# Editing a minibinder against TrbC

The target was TrbC, a pilin assembly protein of a type-F conjugative transfer system from Alphaproteobacteria.

Target sequence: MAKTQLLCRMTLLFSLMLAAPAVQAEEDTDAWMQRMLEKTTKQAAPSLETKAKPSLLSFVSFSMPDDSLKAILEQTARAGGVTVLRGLVENSFKETALRVGTLAREHGPGFSVDPRLFTEHSVTTVPAFVVVGAESVDKISGNMSLAAALETIAREGDNKSIAQGLLGRLRGAP

Starting 76-residue minibinder: GIKIYEGEITVKEGSTTLTITYRLVFDTDDESIGELRLPANVENPDAKNLWEMYKKAVDKASKELKKILKKIRKEL

Computed backbone of the complex, before any changes:
């Protein structure tokens, strides 16, 4: 008699715990952040900080070979540009920052995840390199080094002197 | 509108100082993140445990970003 009632009560409590809100918890913060990053925005950050915009944007993705990604991360940082990532590793800011740090060690290179920059510059393939001037923008994409891209812009682009300055920083000249 | 959140994390070991900053730009009109940045700067980069310093700084920055994101999410 008493054993049977105790068994029923324990079963009920266990079932209630299994149906607890913890199983139905809110969307993970990292997953929510990733969804927000994937949205296209109408707002152009350049309208607020055009003077503060970096002269060099290097667009990359973790789909690239590690050696290529490492080289661009390190060279872009050395030139004083910003590396723009297409997306996050494992939908995680932490894992992305750790992965970048593993690939490129010089000064713990920074990165940006900004889907509006990809859209603004019509970047559909990586790597792509964008040199931003006061009145014009040079874009070059393809399987090439940052140095090769900057040399091409320095010869044929609208922002030749900016590209020369970036090359100087990349190669260690003041 | 556009909301900007910034922070700075500093980790020091001996004479080496590693500083990372983060910047989160959120557009409440589109409910989207427009920029997420993690620039880093290292003073006296001779420390042999730079990787451990970087991991520590990233862990703290990640926790601060999660707090900000949870706050934004609740305000929506």
């Amino acid at each position: 008699m008493a054993k049977t009632q105790l068994l029923c009560r324990m079963t009920l409590l266990f079932s209630l715990m299994l149906a607890a809100p913890a199983v139905q918890a809110e969307e993970d913060t990292d997953a929510w952040m990733q969804r927000m990053l994937e949205k296209t925005t109408k707002q152009a950050a350049p309208s607020l900080e055009t003077k503060a915009k970096p002269s060099l944007l290097s667009f990359v993705s973790f789909s690239m070979p590690d050696d290529s990604l490492k080289a661009i991360l390190e060279q872009t940082a050395r030139a004083g540009g910003v590396t723009v990532l297409r997306g996050l590793v494992e939908n995680s800011f932490k894992e992305t920052a750790l992965r970048v740090g593993t690939l490129a060690r010089e000064h713990g290179p920074g990165f940006s995840v900004d889907p509006r920059l990809f859209t603004e510059h019509s970047v559909t393939t990586v790597p792509a390199f964008v040199v931003v001037g006061a009145e014009s923008v040079d874009k070059i994409s393809g399987n090439m080094s940052l140095a090769a891209a900057l040399e091409t812009i320095a010869r044929e682009g609208d922002n030749k002197s900016i590209a020369q300055g970036l090359l100087g920083r990349l190669r260690g000249a003041p | 509108g556009i909301k900007i959140y910034e922070g700075e994390i500093t980790v020091k070991e001996g004479s080496t100082t590693l500083t990372i900053t983060y910047r989160l730009v959120f557009d409440t009109d589109d409910e989207s993140i427009g920029e997420l940045r993690l620039p880093a700067n290292v003073e006296n980069p001779d420390a042999k445990n730079l990787w451990e310093m970087y991991k520590k700084a990233v862990d703290k920055a990640s926790k601060e970003l999660k707090k900000i994101l949870k706050k934004i999410r609740k305000e929506l």

The binder's third strand paired with the target backbone, L38 with target F111 and L36 with target V113. Its helix lay across two target helices, with W51, Y54 and V58 against the target's A97–R105 stretch and L69 and I72 against target W32. Charged binder residues D59, K66 and R73 paired with target K94, D30 and E27, respectively.

All structures and outcomes here were computed, not measured. Each mutant was compared with the parent sequence, the best design up to that point.

## R23N+L36F+K66Y

With R23N+L36F+K66Y, binding was predicted to be poorer. On the binder's third strand, F36 extended leucine's contact with target F93 to L88, F111 and V113. Helix residue Y66 traded a salt bridge to target D30 for nonpolar contacts, while N23 lost a faint one. The pose shifted and binder I33 lost its backbone hydrogen bond to target M36, perhaps because the added aromatic bulk displaced it.

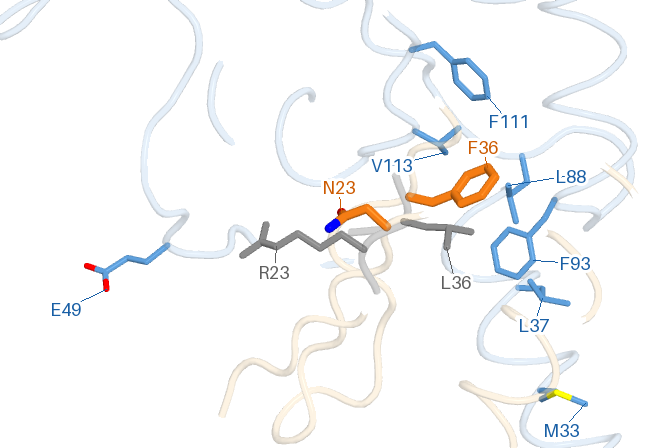
L36F and R23N near target F93, F111 and E49, with old side chains gray, new ones orange and target residues blue. The close-ups each come from a single predicted structure, whose polar contacts are dashed; some don't hold up in repeat predictions, and the text doesn't count them.

## G34K+A40L+W51E

For G34K+A40L+W51E, predicted affinity fell sharply, and no reliable complex emerged. Binder W51 had covered target L98, G101, T102 and R105, a surface that glutamate would probably fill poorly. However, the larger side chains at strand positions 34 and 40, near target R116 and G108, could also have contributed.

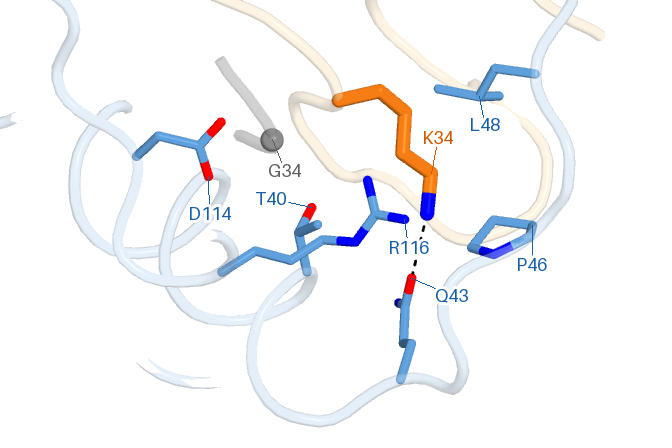
G34K near target L48, D114 and R116.

## L38I+A40T

Introducing L38I+A40T improved predicted binding. Binder I38 kept its backbone pairing with target F111 and its contact with F93, but no longer reached A97. Binder T40 met target G108, as alanine had. Both new residues are beta-branched and suit strands, which may have steadied this edge. The pair was carried forward.

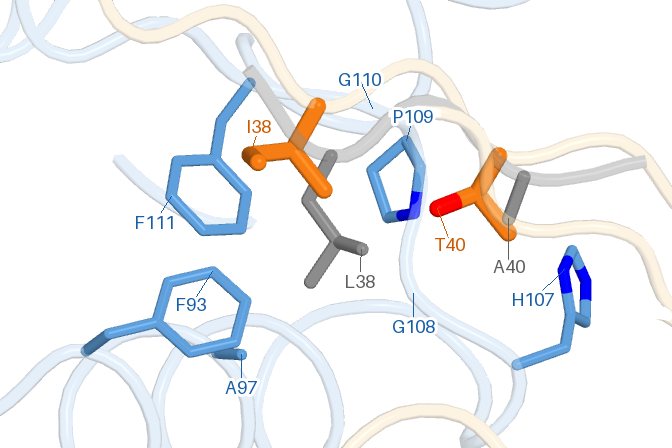
L38I and A40T beside target F93, F111 and G108.

## E35F+L36G+K55S

E35F+L36G+K55S left the modelled hold on the target far looser, with no dependable pose. Glycine removed the binder side chain beside target V113 and probably made the paired strand more flexible. Serine shortened a helix residue that had rested on target L98, and phenylalanine replaced a marginal glutamate. Their effects could not be separated.

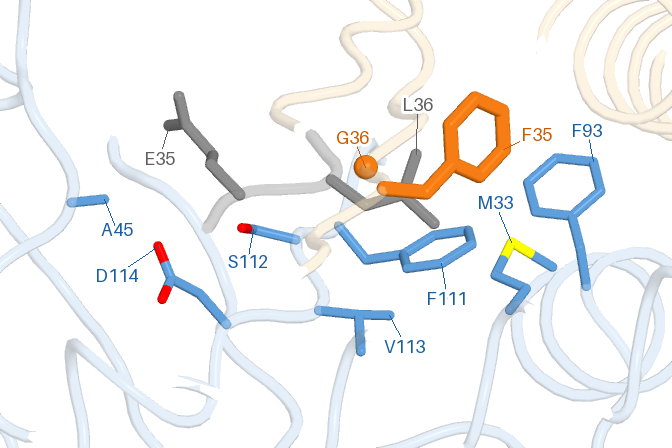
L36G and E35F, overlaid on the earlier pose, near target F93, V113 and D114.

## E6D+L36R

E6D+L36R made predicted binding much weaker, and the complex could not be placed with confidence. Binder E6, on the first strand, had only grazed target K51. L36R seemed the likelier cause, since it brought a charge toward nonpolar target V113.

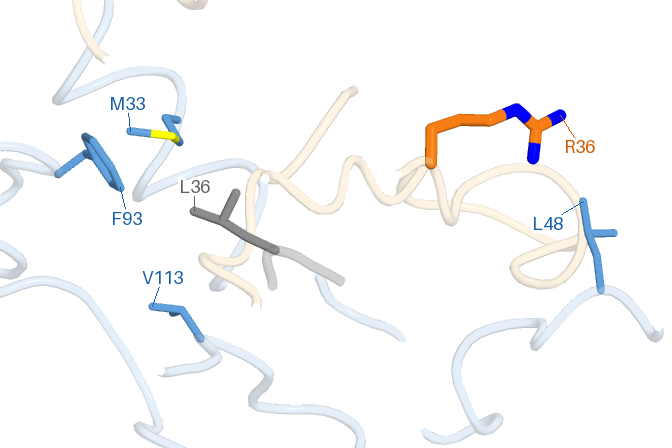
L36R, overlaid on the earlier pose, near target M33, F93 and V113.

## T40N+A47S+A61V

With T40N+A47S+A61V, binding was expected to be comparable. Binder N40 hydrogen-bonded to the backbone of target G108 and reached P109. Helix residue V61 met target F93 as alanine had, and loop position 47 stayed off the interface. The added hydrogen bond brought no net gain, so the parent sequence stayed.

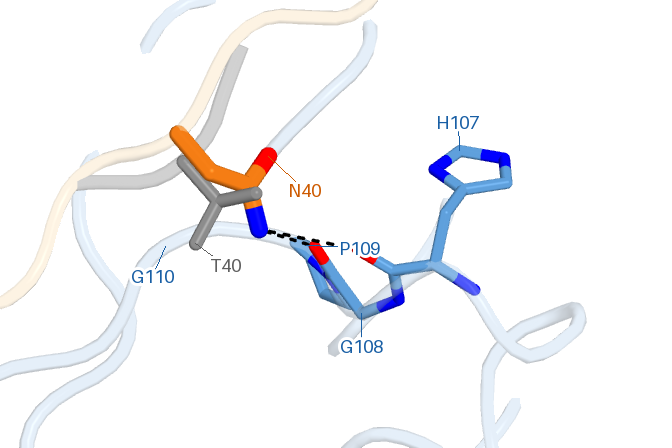
T40N beside target G108 and P109.

## E6D+L69Q

For E6D+L69Q, computed affinity dropped steeply, leaving no credible pose. Binder L69 had nestled among target T29, W32 and M33, a largely nonpolar patch that would probably disfavor glutamine. The peripheral E6D, never tested alone, could not be cleared of blame.

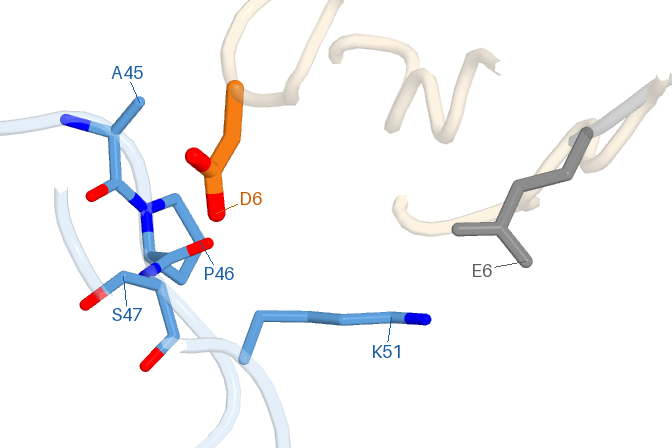
E6D, overlaid on the earlier pose, near target P46 and K51.

## I33H+T40I+K70Y

Introducing I33H+T40I+K70Y brought a large decline in predicted binding and no trustworthy pose. Binder I33 had sat against target M33, M36 and L37, where the more polar histidine plausibly fitted badly. The other edits removed a binder hydroxyl near target G108 and put a ring near target T29.

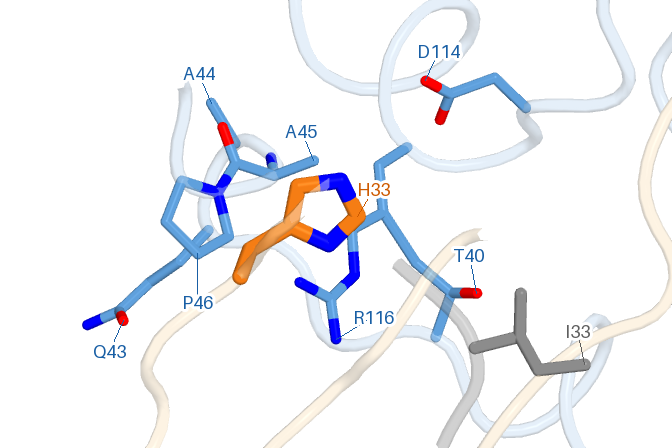
I33H, overlaid on the earlier pose, near target T40, Q43 and R116.

## D59W+R73H

D59W+R73H left the predicted grip much looser, with the binder's placement uncertain. Both edits removed charged partners from the binder helix: D59 had paired with target K94, and R73 with target E27 while also leaning on W32. Neither replacement was likely to preserve those salt bridges.

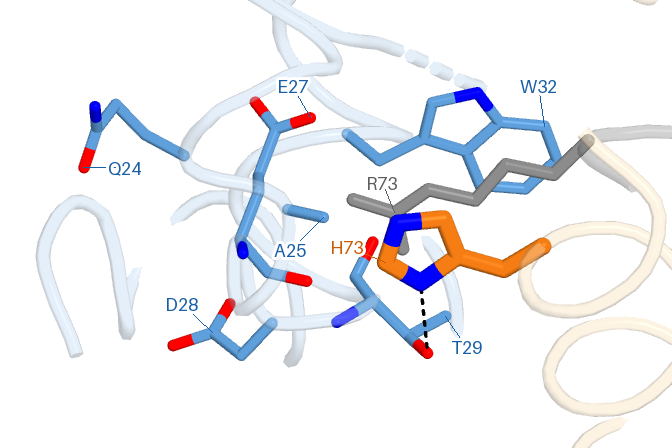
R73H near target E27, T29 and W32.

## R23G+R37M

R23G+R37M made modelled binding far weaker, again without a reliable pose. Binder R37 had rested on target S112, while R23 only brushed target K51. Those contacts hardly explained so large a loss, though glycine may have destabilized the binder's second strand.

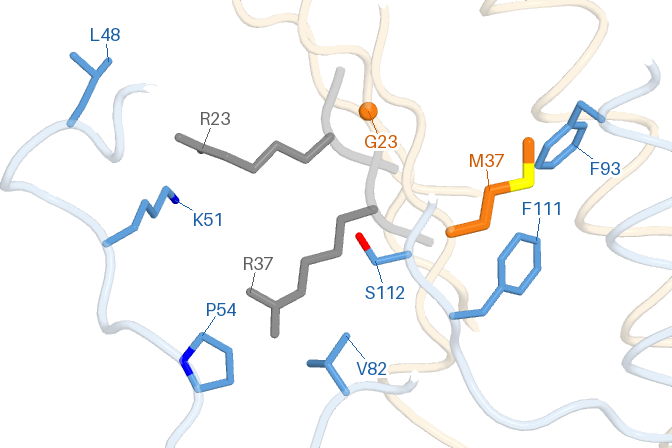
R37M and R23G, overlaid on the earlier pose, near target S112 and K51.

## G34L+S62D

With G34L+S62D, binding was predicted to be better. Strand residue L34 made only light contact with target T40, D114 and R116. Helix residue D62 kept touching target F93 and gained K94, a favorable charge match, although it also approached the like-charged target D30. Either edit could have helped, and both entered the parent sequence.

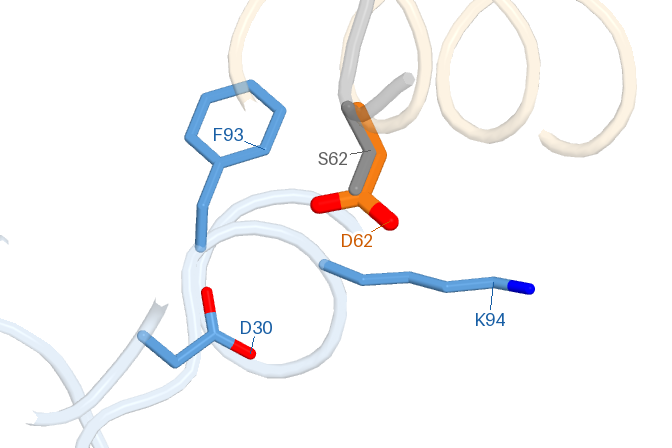
S62D among target D30, F93 and K94.

## R37H+Y54E+K66R

For R37H+Y54E+K66R, predicted affinity fell a long way. Binder Y54 had lain over target A97 and G101 and hydrogen-bonded to the A97 backbone, whereas glutamate lost that bond and scarcely reached either residue. Binder H37 touched target S112, and R66 retained the salt bridge to target D30, making Y54E the leading suspect.

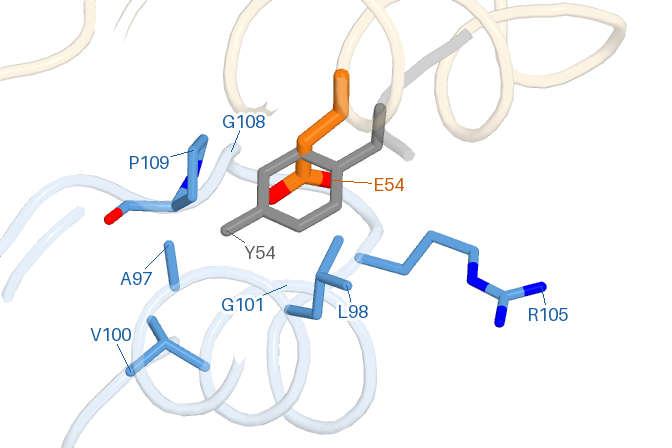
Y54E facing target A97, G101 and P109.

## E35M+I38L+P39K

Introducing E35M+I38L+P39K improved computed binding. Binder M35 settled against target D114, replacing a potentially repulsive acid. The restored L38 kept isoleucine's contacts, and K39 only skimmed target P109 and G110. Binder T40 gained a hydrogen bond to the P109 backbone, perhaps because removing the neighboring proline freed the strand. All three edits were kept.

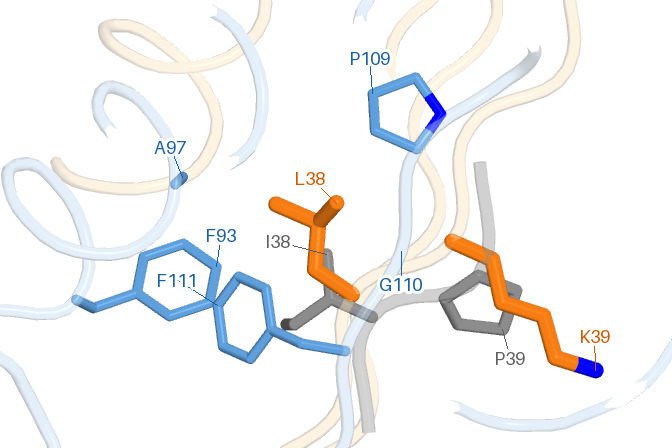
I38L and P39K beside target F93, G110 and F111.

## V42I+Y54Q

V42I+Y54Q left the predicted hold about as it was. Binder Q54 gave up tyrosine's contacts with target A97 and G101, but stayed against P109 and hydrogen-bonded to the R105 backbone. Strand residue I42 reached target H107. These gains may have offset the missing ring, and the parent sequence was retained.

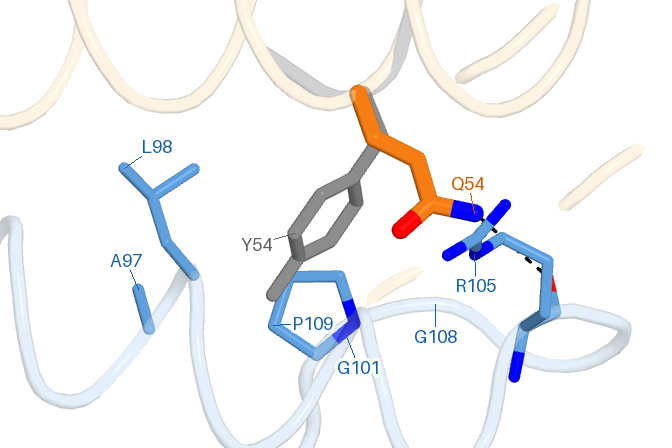
Y54Q near target A97, R105 and P109.

## M35F+T40V+K66R

M35F+T40V+K66R made expected binding no different. Binder F35 added target L48 to its D114 contact, while V40 lost threonine's hydrogen bonds to target P109. Binder R66 preserved the salt bridge to target D30. Gains and losses apparently balanced, and nothing was carried forward.

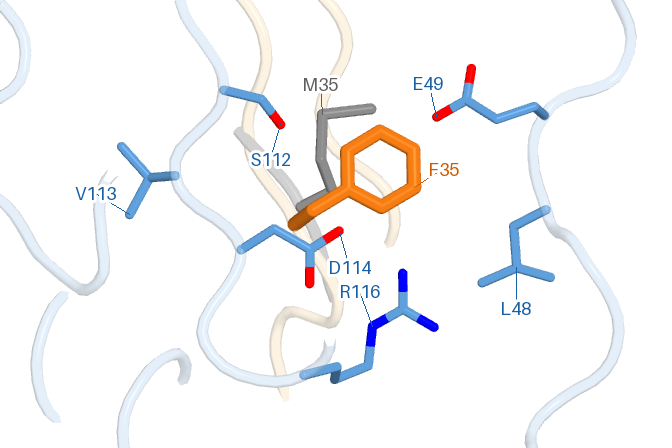
M35F near target L48 and D114.

## I33Q+R73Q

With I33Q+R73Q, binding was predicted to be poorer. Binder Q33 left target M33, M36 and L37 for polar Q43 and R116, losing its backbone pairing. Binder Q73 still touched target W32 but exchanged the E27 salt bridge for hydrogen bonds to target E26 and T29. The new polar contacts apparently did not repay those losses.

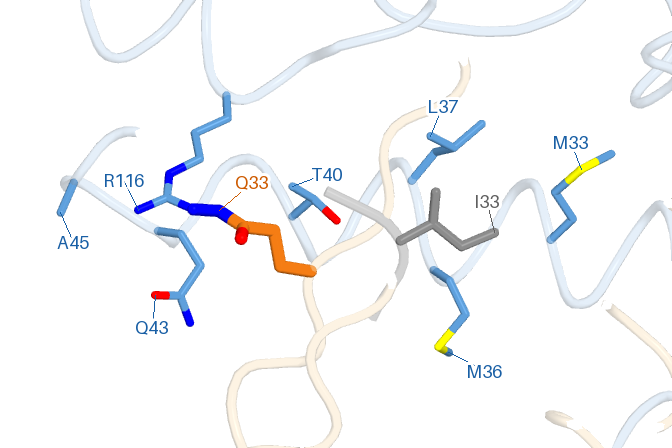
I33Q near target M33, M36, Q43 and R116.

## L34V+L38Y

For L34V+L38Y, modelled affinity fell. The shorter binder V34 kept target R116 but lost L48. Binder Y38 retained leucine's contacts and added target A97, yet binder T40 lost a hydrogen bond to target P109. The ring may have crowded the strand, although the shortening at position 34 could also have been responsible.

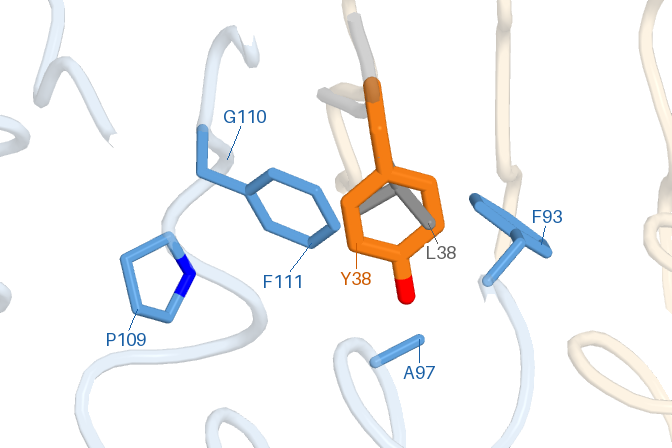
L38Y among target F93, A97 and F111.

## D30S+M35F

Introducing D30S+M35F produced no real shift in predicted binding. In a binder loop, S30 kept the backbone hydrogen bond to target K39, which needed no particular side chain. Binder F35 met target D114 much as methionine had. The parent sequence stood.

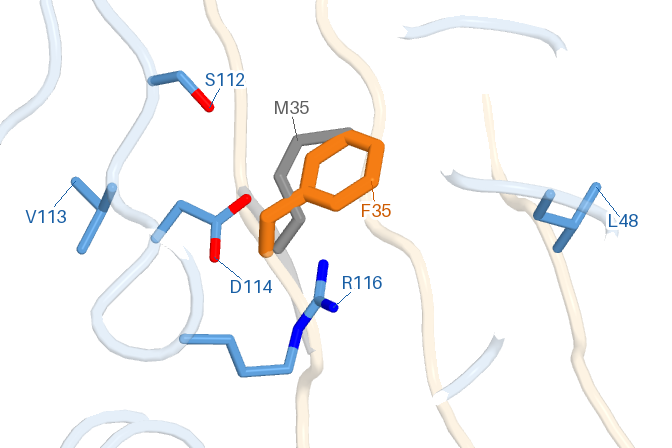
M35F near target L48, D114 and R116.

## What the predictions favor

The best design overall came from the E35M+I38L+P39K mutant and differed from the start by G34L+E35M+P39K+A40T+S62D. It had a confidently modelled interface and far better predicted binding than the starting design.

Final sequence: GIKIYEGEITVKEGSTTLTITYRLVFDTDDESILMLRLKTNVENPDAKNLWEMYKKAVDKADKELKKILKKIRKEL

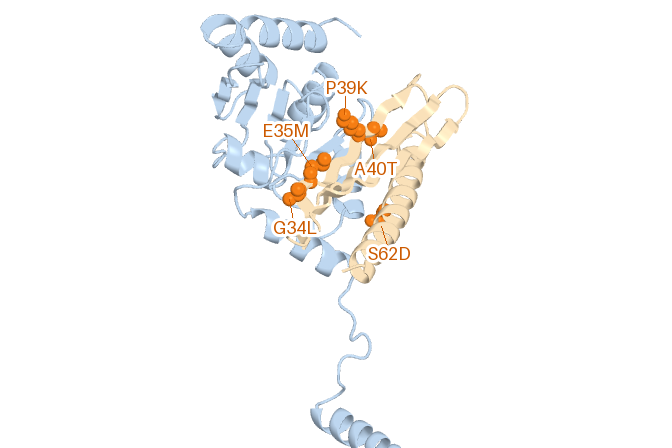
The final complex, with the target pale blue, the binder pale orange and side chains that differ from the start shown as orange spheres.

The predictions favor a binder strand that pairs with target P109, F111 and V113 and presents aliphatic side chains: I33 toward the target's M33–L37 patch, and L36 and leucine or isoleucine at 38 toward target F93. Along the same strand, they favor leucine at 34 and methionine or phenylalanine at 35, and accept threonine, asparagine or valine at 40.

On the binder helix, they favor W51 over target L98–R105, tyrosine or neutral glutamine at 54, and nonpolar L69 against target W32 and M33. Charges fit best where they meet opposite ones: binder D59 and D62 near target K94, lysine or arginine at 66 near target D30, and R73 near target E27.

Since edits came in groups, the warnings remain inferences. The predictions argue against polar residues at binder positions 33 and 69, acids at 51 and 54, glycine or arginine at 36, aromatic bulk at 36 and 38, and giving up the helix's salt bridges.